# Shaping a minibinder against a Bacteroidota translation initiation factor

A phenylalanine near the end of a helix marks this site, with a glycine-rich loop just beyond it and lysines on either side. The target is a translation initiation factor from Bacteroidota, possibly a single domain of it.

Target sequence: MKKKKRITIYTDEPEYNQENEAQDLSPAEQNLFVCLDKKNRGGKVVTLVQRFVGSDEEIESLCKSLKQFCGVGGSVKDQEIIIQGDQRDKISTFLTKKKYPHKVR

Starting minibinder, 79 residues: MKLTDEQRRIVRTFAENREYYQEVLAEFIEEHGEPGENVDEGTEEGRIVRTTRLFVDILDEYADEAATAEDLIALDAAQ

Here is the predicted structure of the unmutated complex.
């Protein structure tokens, strides 16, 4: 067995938050779409987050985080997140911080 | 419909501190990820995060009638 696998030595530089600093959550693989929706809402608006790919648990978790971050109600319907009001700016800020690629309309 | 005393306190606390609480939550999420069971309630940051979660739980309970803290306050006052 080789004792000098260099690899081992410098990884020991554990140095770093190495396994740690990395934010390798699947968010980077999404391509979300954030837009307003006014239809069938009696003059009120909501903000939709569309094109999420993941389990029901993952989308519900994202929805909960967005509701908390925006300070308003919302829900998941038909694999889309619905956040009450025009929250495009806050949602975009959150998605950017969590490293979700997205586009806002 | 009427909020309990505890619910009223949570809703008013969030409404009065909304901007600060949202800023704290943004920093928490950036540094630690989604708040879960690992929130330290012994710190102000952890208490703010939990209060925000509890506030959203109240909004969910009244989802047919309210979307914001202001909606809940108005419904509670209409008694």

Initially, binder helix 1 covers that phenylalanine, target F69, while helix 2 lies along target K64, K67 and Q68, and a binder loop meets target G73. All structures and outcomes here come from computation rather than measurement. Each candidate is compared with the parent, meaning the best design so far.

## Candidate 1: L25D

L25D is predicted to impair binding severely. The parent's leucine, in helix 1, rests against target Q68 and F69, whereas the aspartate version cannot be placed reliably on the target. Burying a charge beside an aromatic ring is probably too costly, and the edit is dropped.

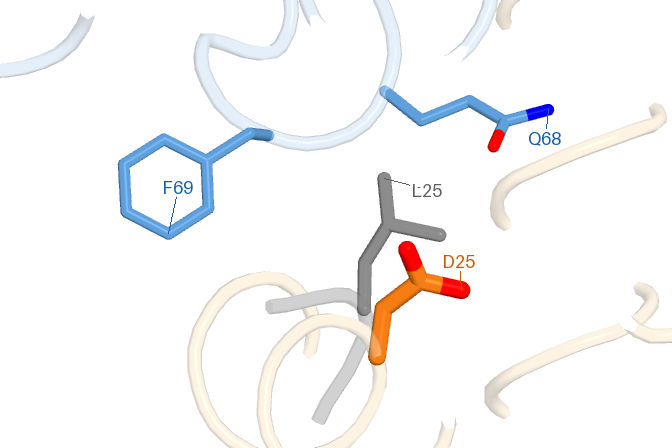
L25D beside target Q68 and F69, with the old side chain gray, the new one orange and target residues blue. Dashes in these pictures mark polar contacts in a single prediction; the text goes by what most predictions agree on, which may be fewer bonds.

## Candidate 2: A26K/T68S

A26K/T68S is a much poorer predicted binder. In the parent, A26 of helix 1 sits against target F69, and binder loop residue T68 grazes target V72. No convincing complex emerges after the edits. A long, charged lysine may not fit the alanine's space, though the serine could contribute too.

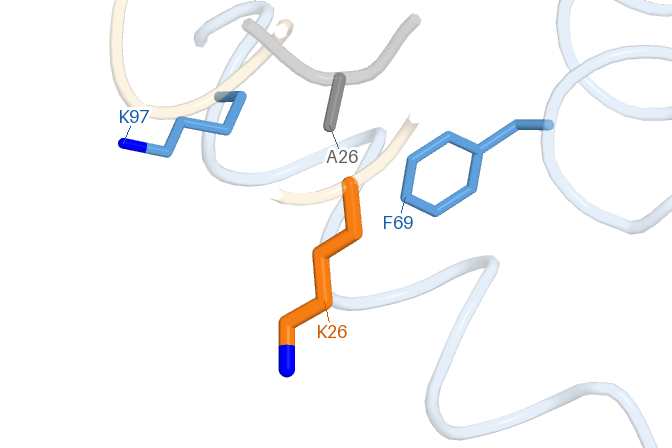
A26K with target F69 and K97.

## Candidate 3: A26Y/A67I

A26Y/A67I is expected to be a far weaker binder. Besides replacing the alanine facing target F69, it alters binder loop residue A67, which touches target Q84 and shares a backbone hydrogen bond with target G73. The new binding mode is uncertain. Crowding at either position is plausible, and the starting design remains the parent.

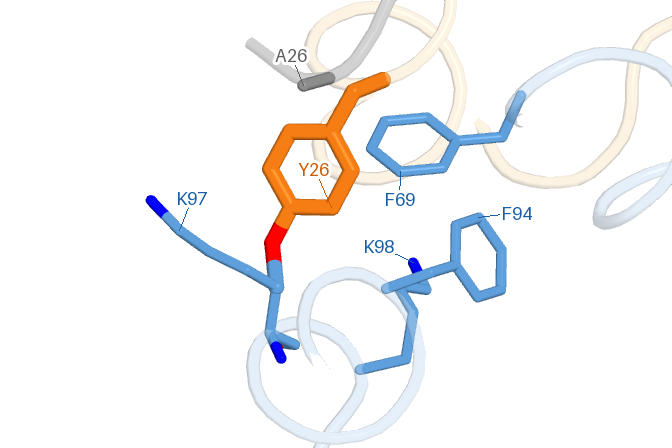
A26Y among target F69, F94, K97 and K98.

## Candidate 4: L25F

With L25F, the modelled interface improves. Leucine contacts target Q68 and F69, while phenylalanine in this model lies against Q68, so the contacts alone do not explain the gain. A broad, flat ring may cover the glutamine more effectively. L25F is carried forward.

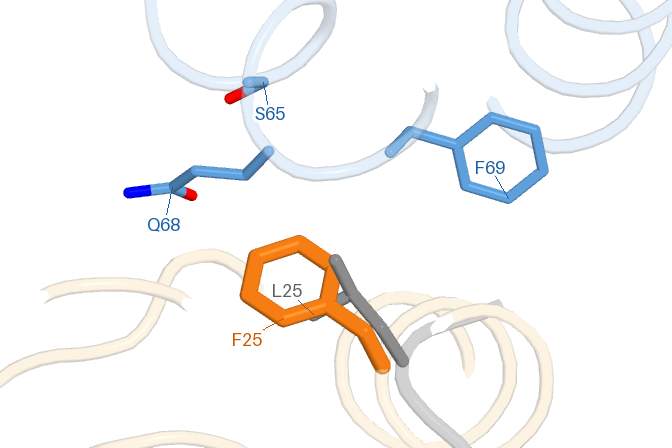
L25F near target S65, Q68 and F69.

## Candidate 5: R53M/A67G

R53M/A67G is a better predicted binder. Binder position 53, in helix 2, only brushes target Q68 as either residue. Glycine at binder position 67 keeps the backbone hydrogen bond to target G73 but gives up contact with target Q84. Removing a positive charge near a lysine-rich surface may help, as may a more pliable loop, but their effects cannot be separated. Both edits join the parent.

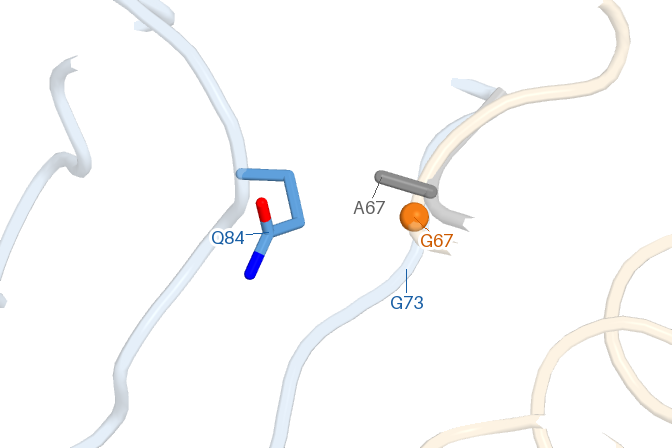
A67G with target G73 and Q84.

## Candidate 6: R18L/V56A

Predicted binding is badly impaired by R18L/V56A. The parent's R18, in helix 1, donates a hydrogen bond to the backbone of target G71, and its V56, in helix 2, nestles against target K67 and Q68. Leucine's side chain cannot make that bond and alanine fills less space, so either could explain why no dependable complex is found.

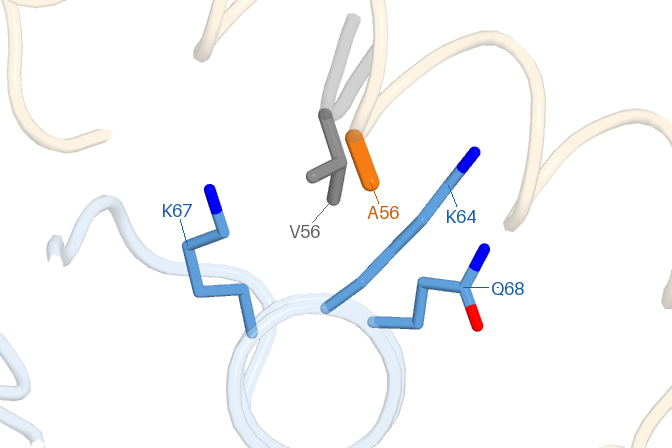
V56A facing target K64, K67 and Q68.

## Candidate 7: D60Y

D60Y is expected to be a much weaker binder. In helix 2 of the parent, D60 forms salt bridges with target K64 and K67. With tyrosine there, the binder has no well-defined placement. This lone edit suggests that the lysines need an acidic partner, that the ring is too bulky, or both. Aspartate stays.

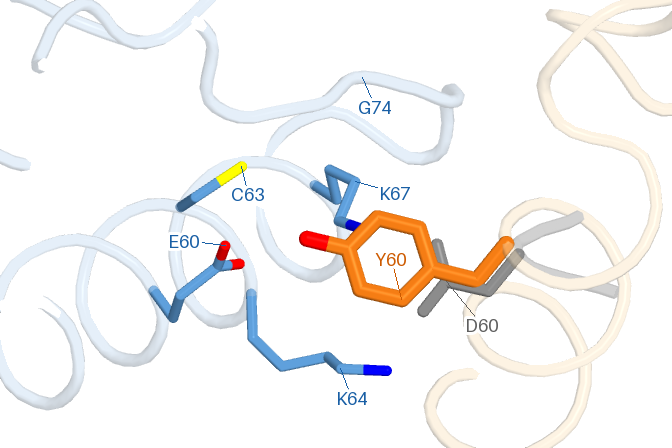
D60Y laid onto the parent's pose, with target E60, C63, K64, K67 and G74.

## Candidate 8: R18Q/F25Y

R18Q/F25Y leaves predicted binding about the same. Binder Q18 loses arginine's hydrogen bond to target G71 and only skims target C70 and G71. Binder Y25 lies against target Q68 and F69, as F25 does in the current parent, and adds a hydrogen bond to Q68. The loss and gain may cancel, or both may be minor. Neither edit is kept.

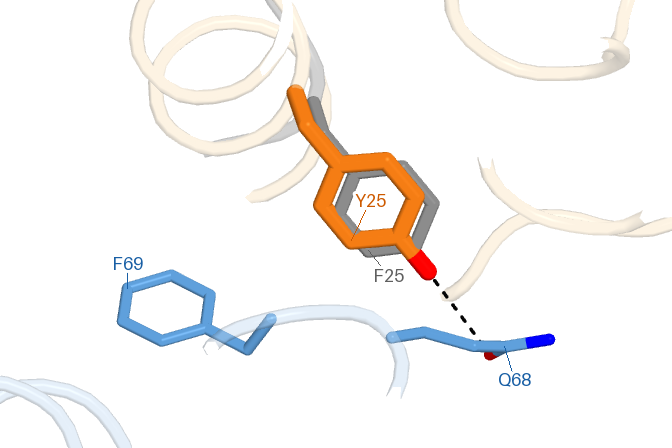
F25Y beside target Q68 and F69.

## Candidate 9: E30D/F55L

E30D/F55L is predicted to improve binding. The shorter acid in helix 1 preserves the salt bridge to target K97, while leucine in helix 2 makes less contact with target G71 than phenylalanine does. Elsewhere, binder Q22 now meets target K90, and binder T68 settles against target V72. The smaller side chains may let the binder seat more comfortably, though neither can be credited alone. This becomes the parent.

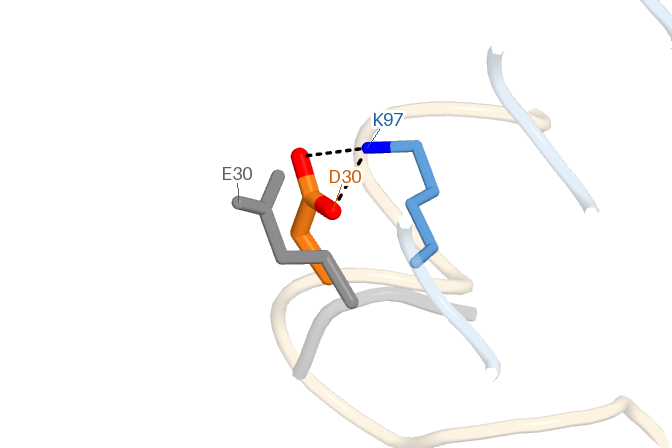
E30D with target K97.

## Candidate 10: F25L/L59A

The modelled interface deteriorates sharply with F25L/L59A. Binder L25 still reaches target Q68 and F69, but A59 in helix 2 hardly reaches target G73, where leucine covers V72 and G73. Although binder L55 closes in on target G71, binder R18 loses its bond to that glycine and binder E34 parts from target K98. Undoing L25F probably costs something, and uncovering the target loop may add to it.

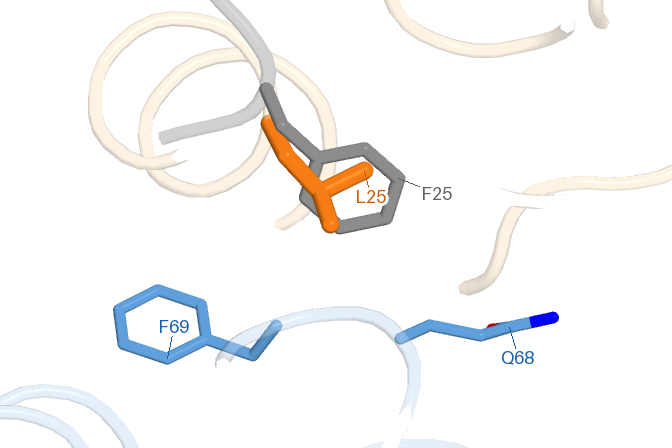
F25L next to target Q68 and F69.

## Candidate 11: E34L/V56I

E34L/V56I is about as good a predicted binder as the parent. Binder loop residue E34 hydrogen-bonds to target S65, lies along target F94 and K98, and pairs with that lysine's charge. Leucine retains only the F94 contact. Binder I56 keeps valine's contacts with target K67 and Q68 and extends to G71. The glutamate's polar contacts appear dispensable in this setting, but the parent is unchanged.

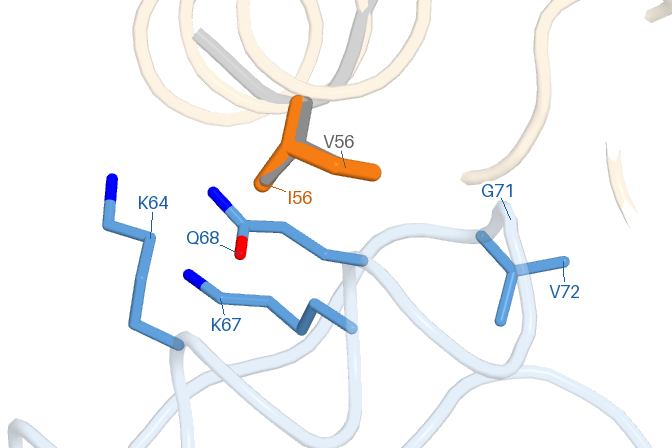
V56I among target K64, K67, Q68, G71 and V72.

## Candidate 12: V56I

On its own, V56I makes no appreciable difference to predicted binding. Isoleucine again adds target G71 to the contacts with K67 and Q68, while binder Q22 slips away from target K90. The extra carbon seems to fit without benefit, which suggests that E34L is also roughly neutral in candidate 11. Valine stays.

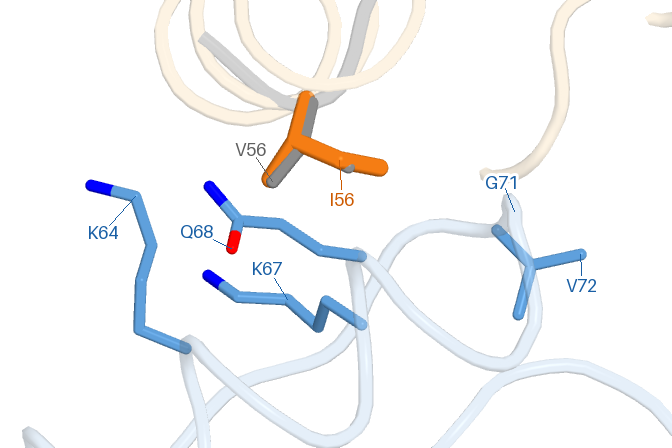
V56I with target K64, K67, Q68, G71 and V72.

## Candidate 13: F14P/E34G

F14P/E34G is a far poorer predicted binder. Binder F14, in helix 1, leans on target G71, whereas proline makes no lasting contact. Binder G34 trades glutamate's interactions with target S65, F94 and K98 for a faint touch on K98. A new backbone hydrogen bond from binder G33 to target K98 and a salt bridge from binder D71 to target K44 do not compensate. Proline may distort the helix, and glycine may loosen the loop.

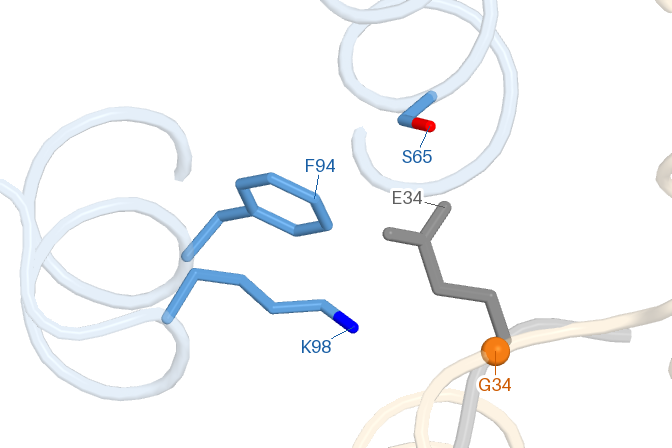
E34G near target S65, F94 and K98.

## Candidate 14: I29F/D60E

I29F/D60E is expected to bind about as strongly as the parent. In helix 1, I29 scarcely meets target K97, while F29 spreads across target F69, F94, K97 and K98. Binder E60 preserves the salt bridges to target K64 and K67 and also lies along their side chains, and binder V56 gains contact with K64. Why this added contact brings no gain is unclear. The edits are not carried forward.

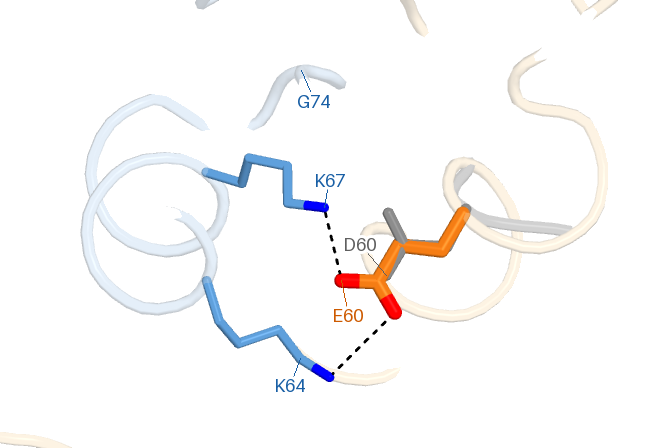
D60E with target K64, K67 and G74.

## Candidate 15: Q22D

Predicted binding holds steady with Q22D. The parent's glutamine, in helix 1, hydrogen-bonds to the backbone of target C70 and touches target K90. Aspartate exchanges these contacts for a salt bridge with K90, but binder R18 now sits near that same lysine. The lost bond and like-charge repulsion may offset the new pairing, and glutamine stays.

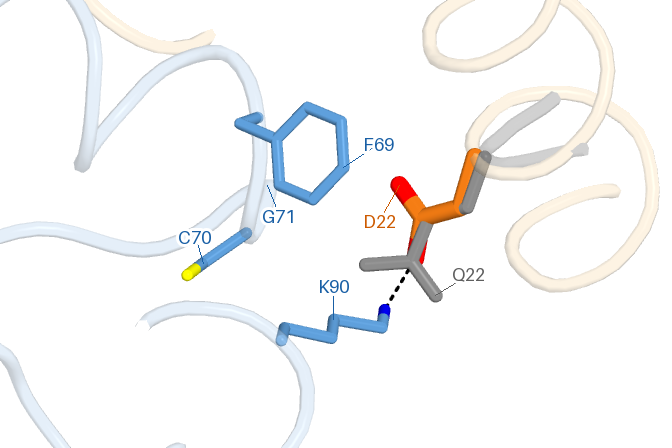
Q22D beside target F69, C70, G71 and K90.

## Candidate 16: F25S/G67S

With F25S/G67S, the modelled interface deteriorates greatly. Binder S25 hydrogen-bonds to target Q68 but no longer covers Q68 and F69, and binder I29 moves against those residues and target F94. Binder S67 keeps the backbone bond to target G73 and adds packing and a hydrogen bond with target Q84. Meanwhile, binder R18, Q22 and D30 lose interactions with target G71, K90 and K97, respectively. Losing the ring is the likelier cause, although it is not tested alone here.

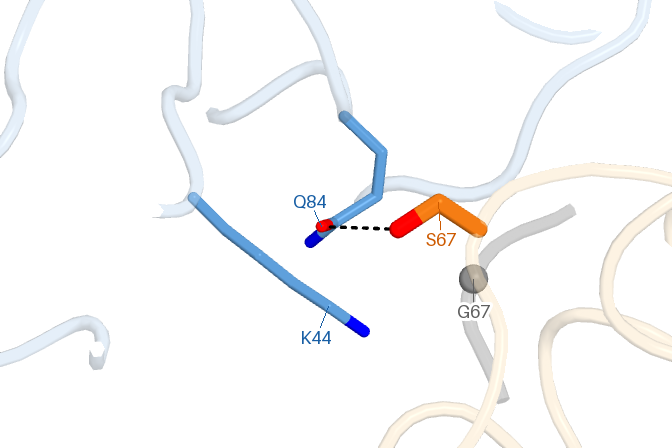
G67S with target K44 and Q84.

## Candidate 17: Q22E/D71H

Q22E/D71H is on a par with the parent as a predicted binder. Like aspartate, binder E22 forms a salt bridge with target K90 and gives up the bond to target C70, with binder R18 again close to K90. In helix 3, position 71 goes from no stable contact to a glancing one with target K44. The same trade-off may apply, and neither edit is kept.

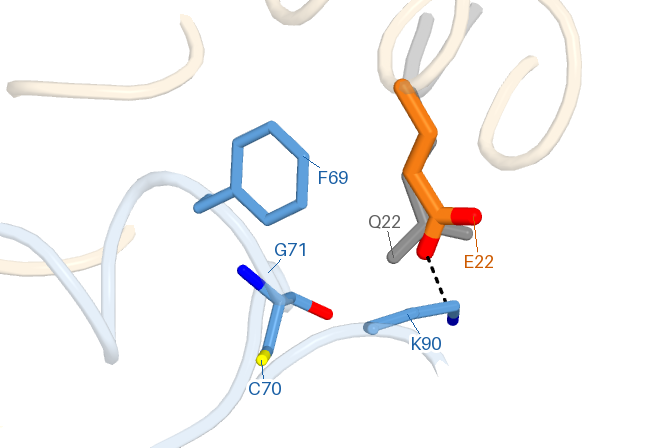
Q22E beside target F69, C70, G71 and K90.

## Candidate 18: E34D/D60I

E34D/D60I is predicted to impair binding heavily. It shortens the binder loop acid that reaches target S65, F94 and K98, and removes the charge that pairs with target K64 and K67. The resulting complex is too uncertain to read contacts from. Given candidate 7, D60I is the stronger suspect, though E34D may share the blame.

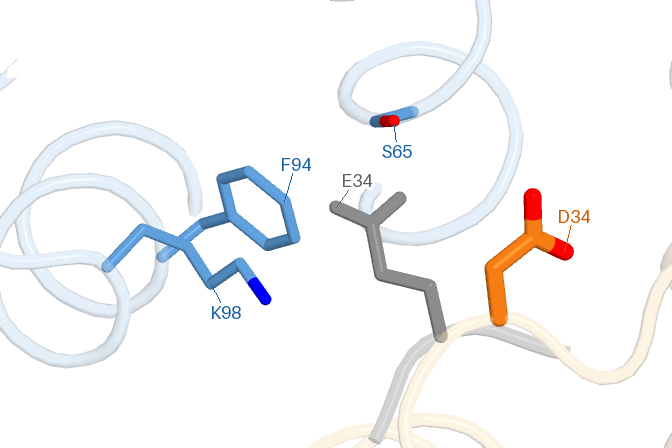
E34D laid onto the parent's pose, with target S65, F94 and K98.

## Candidate 19: A26M/D60W

A26M/D60W is expected to be a far weaker binder. Methionine replaces the small side chain against target F69, and tryptophan replaces the acid serving target K64 and K67. No trustworthy bound arrangement emerges. Crowding and lost charge pairing both fit the earlier candidates, and the parent stands.

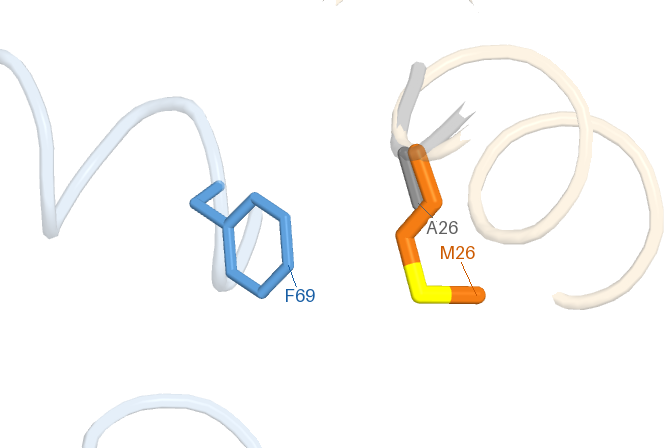
A26M laid onto the parent's pose, with target F69.

## What this target wants from a binder

The best design overall is candidate 9, which carries L25F/E30D/R53M/F55L/A67G and is a much better predicted binder than the starting design.

Final sequence: MKLTDEQRRIVRTFAENREYYQEVFAEFIDEHGEPGENVDEGTEEGRIVRTTMLLVDILDEYADEAGTAEDLIALDAAQ

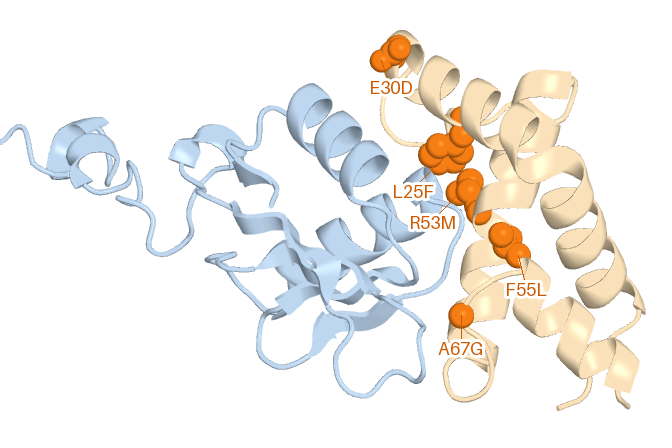
The whole final complex, with the target pale blue, the binder pale orange and side chains that differ from the start as orange spheres.

The predictions favor an aromatic ring at binder position 25, over target Q68 and F69, and an acid at binder position 60, facing target K64 and K67. Single edits support both preferences. Tyrosine at 25 and glutamate at 60 appear acceptable, though each is seen only alongside another edit.

Around these, the favored binder has alanine at 26 against target F69, valine or isoleucine at 56 against target K67 and Q68, and its hydrophobic F14 and L59 over the target loop from G71 to G73. Binder R18, Q22 and G67 hydrogen-bond to the target backbone, while binder D30, E34 and D57 pair with target K97, K98 and K64, respectively. Binder positions 18, 22, 29 and 34 tolerate some substitution.

The predictions argue against small polar or acidic residues at binder position 25 and bulky, uncharged ones at 60. Less certainly, because the evidence comes from paired edits, they disfavor enlarging binder position 26, trimming 56 or 59 to alanine, and placing proline at 14. Extra contacts alone do not reliably improve predicted binding: the models favor a snug nonpolar center with acids positioned to meet the surrounding lysines.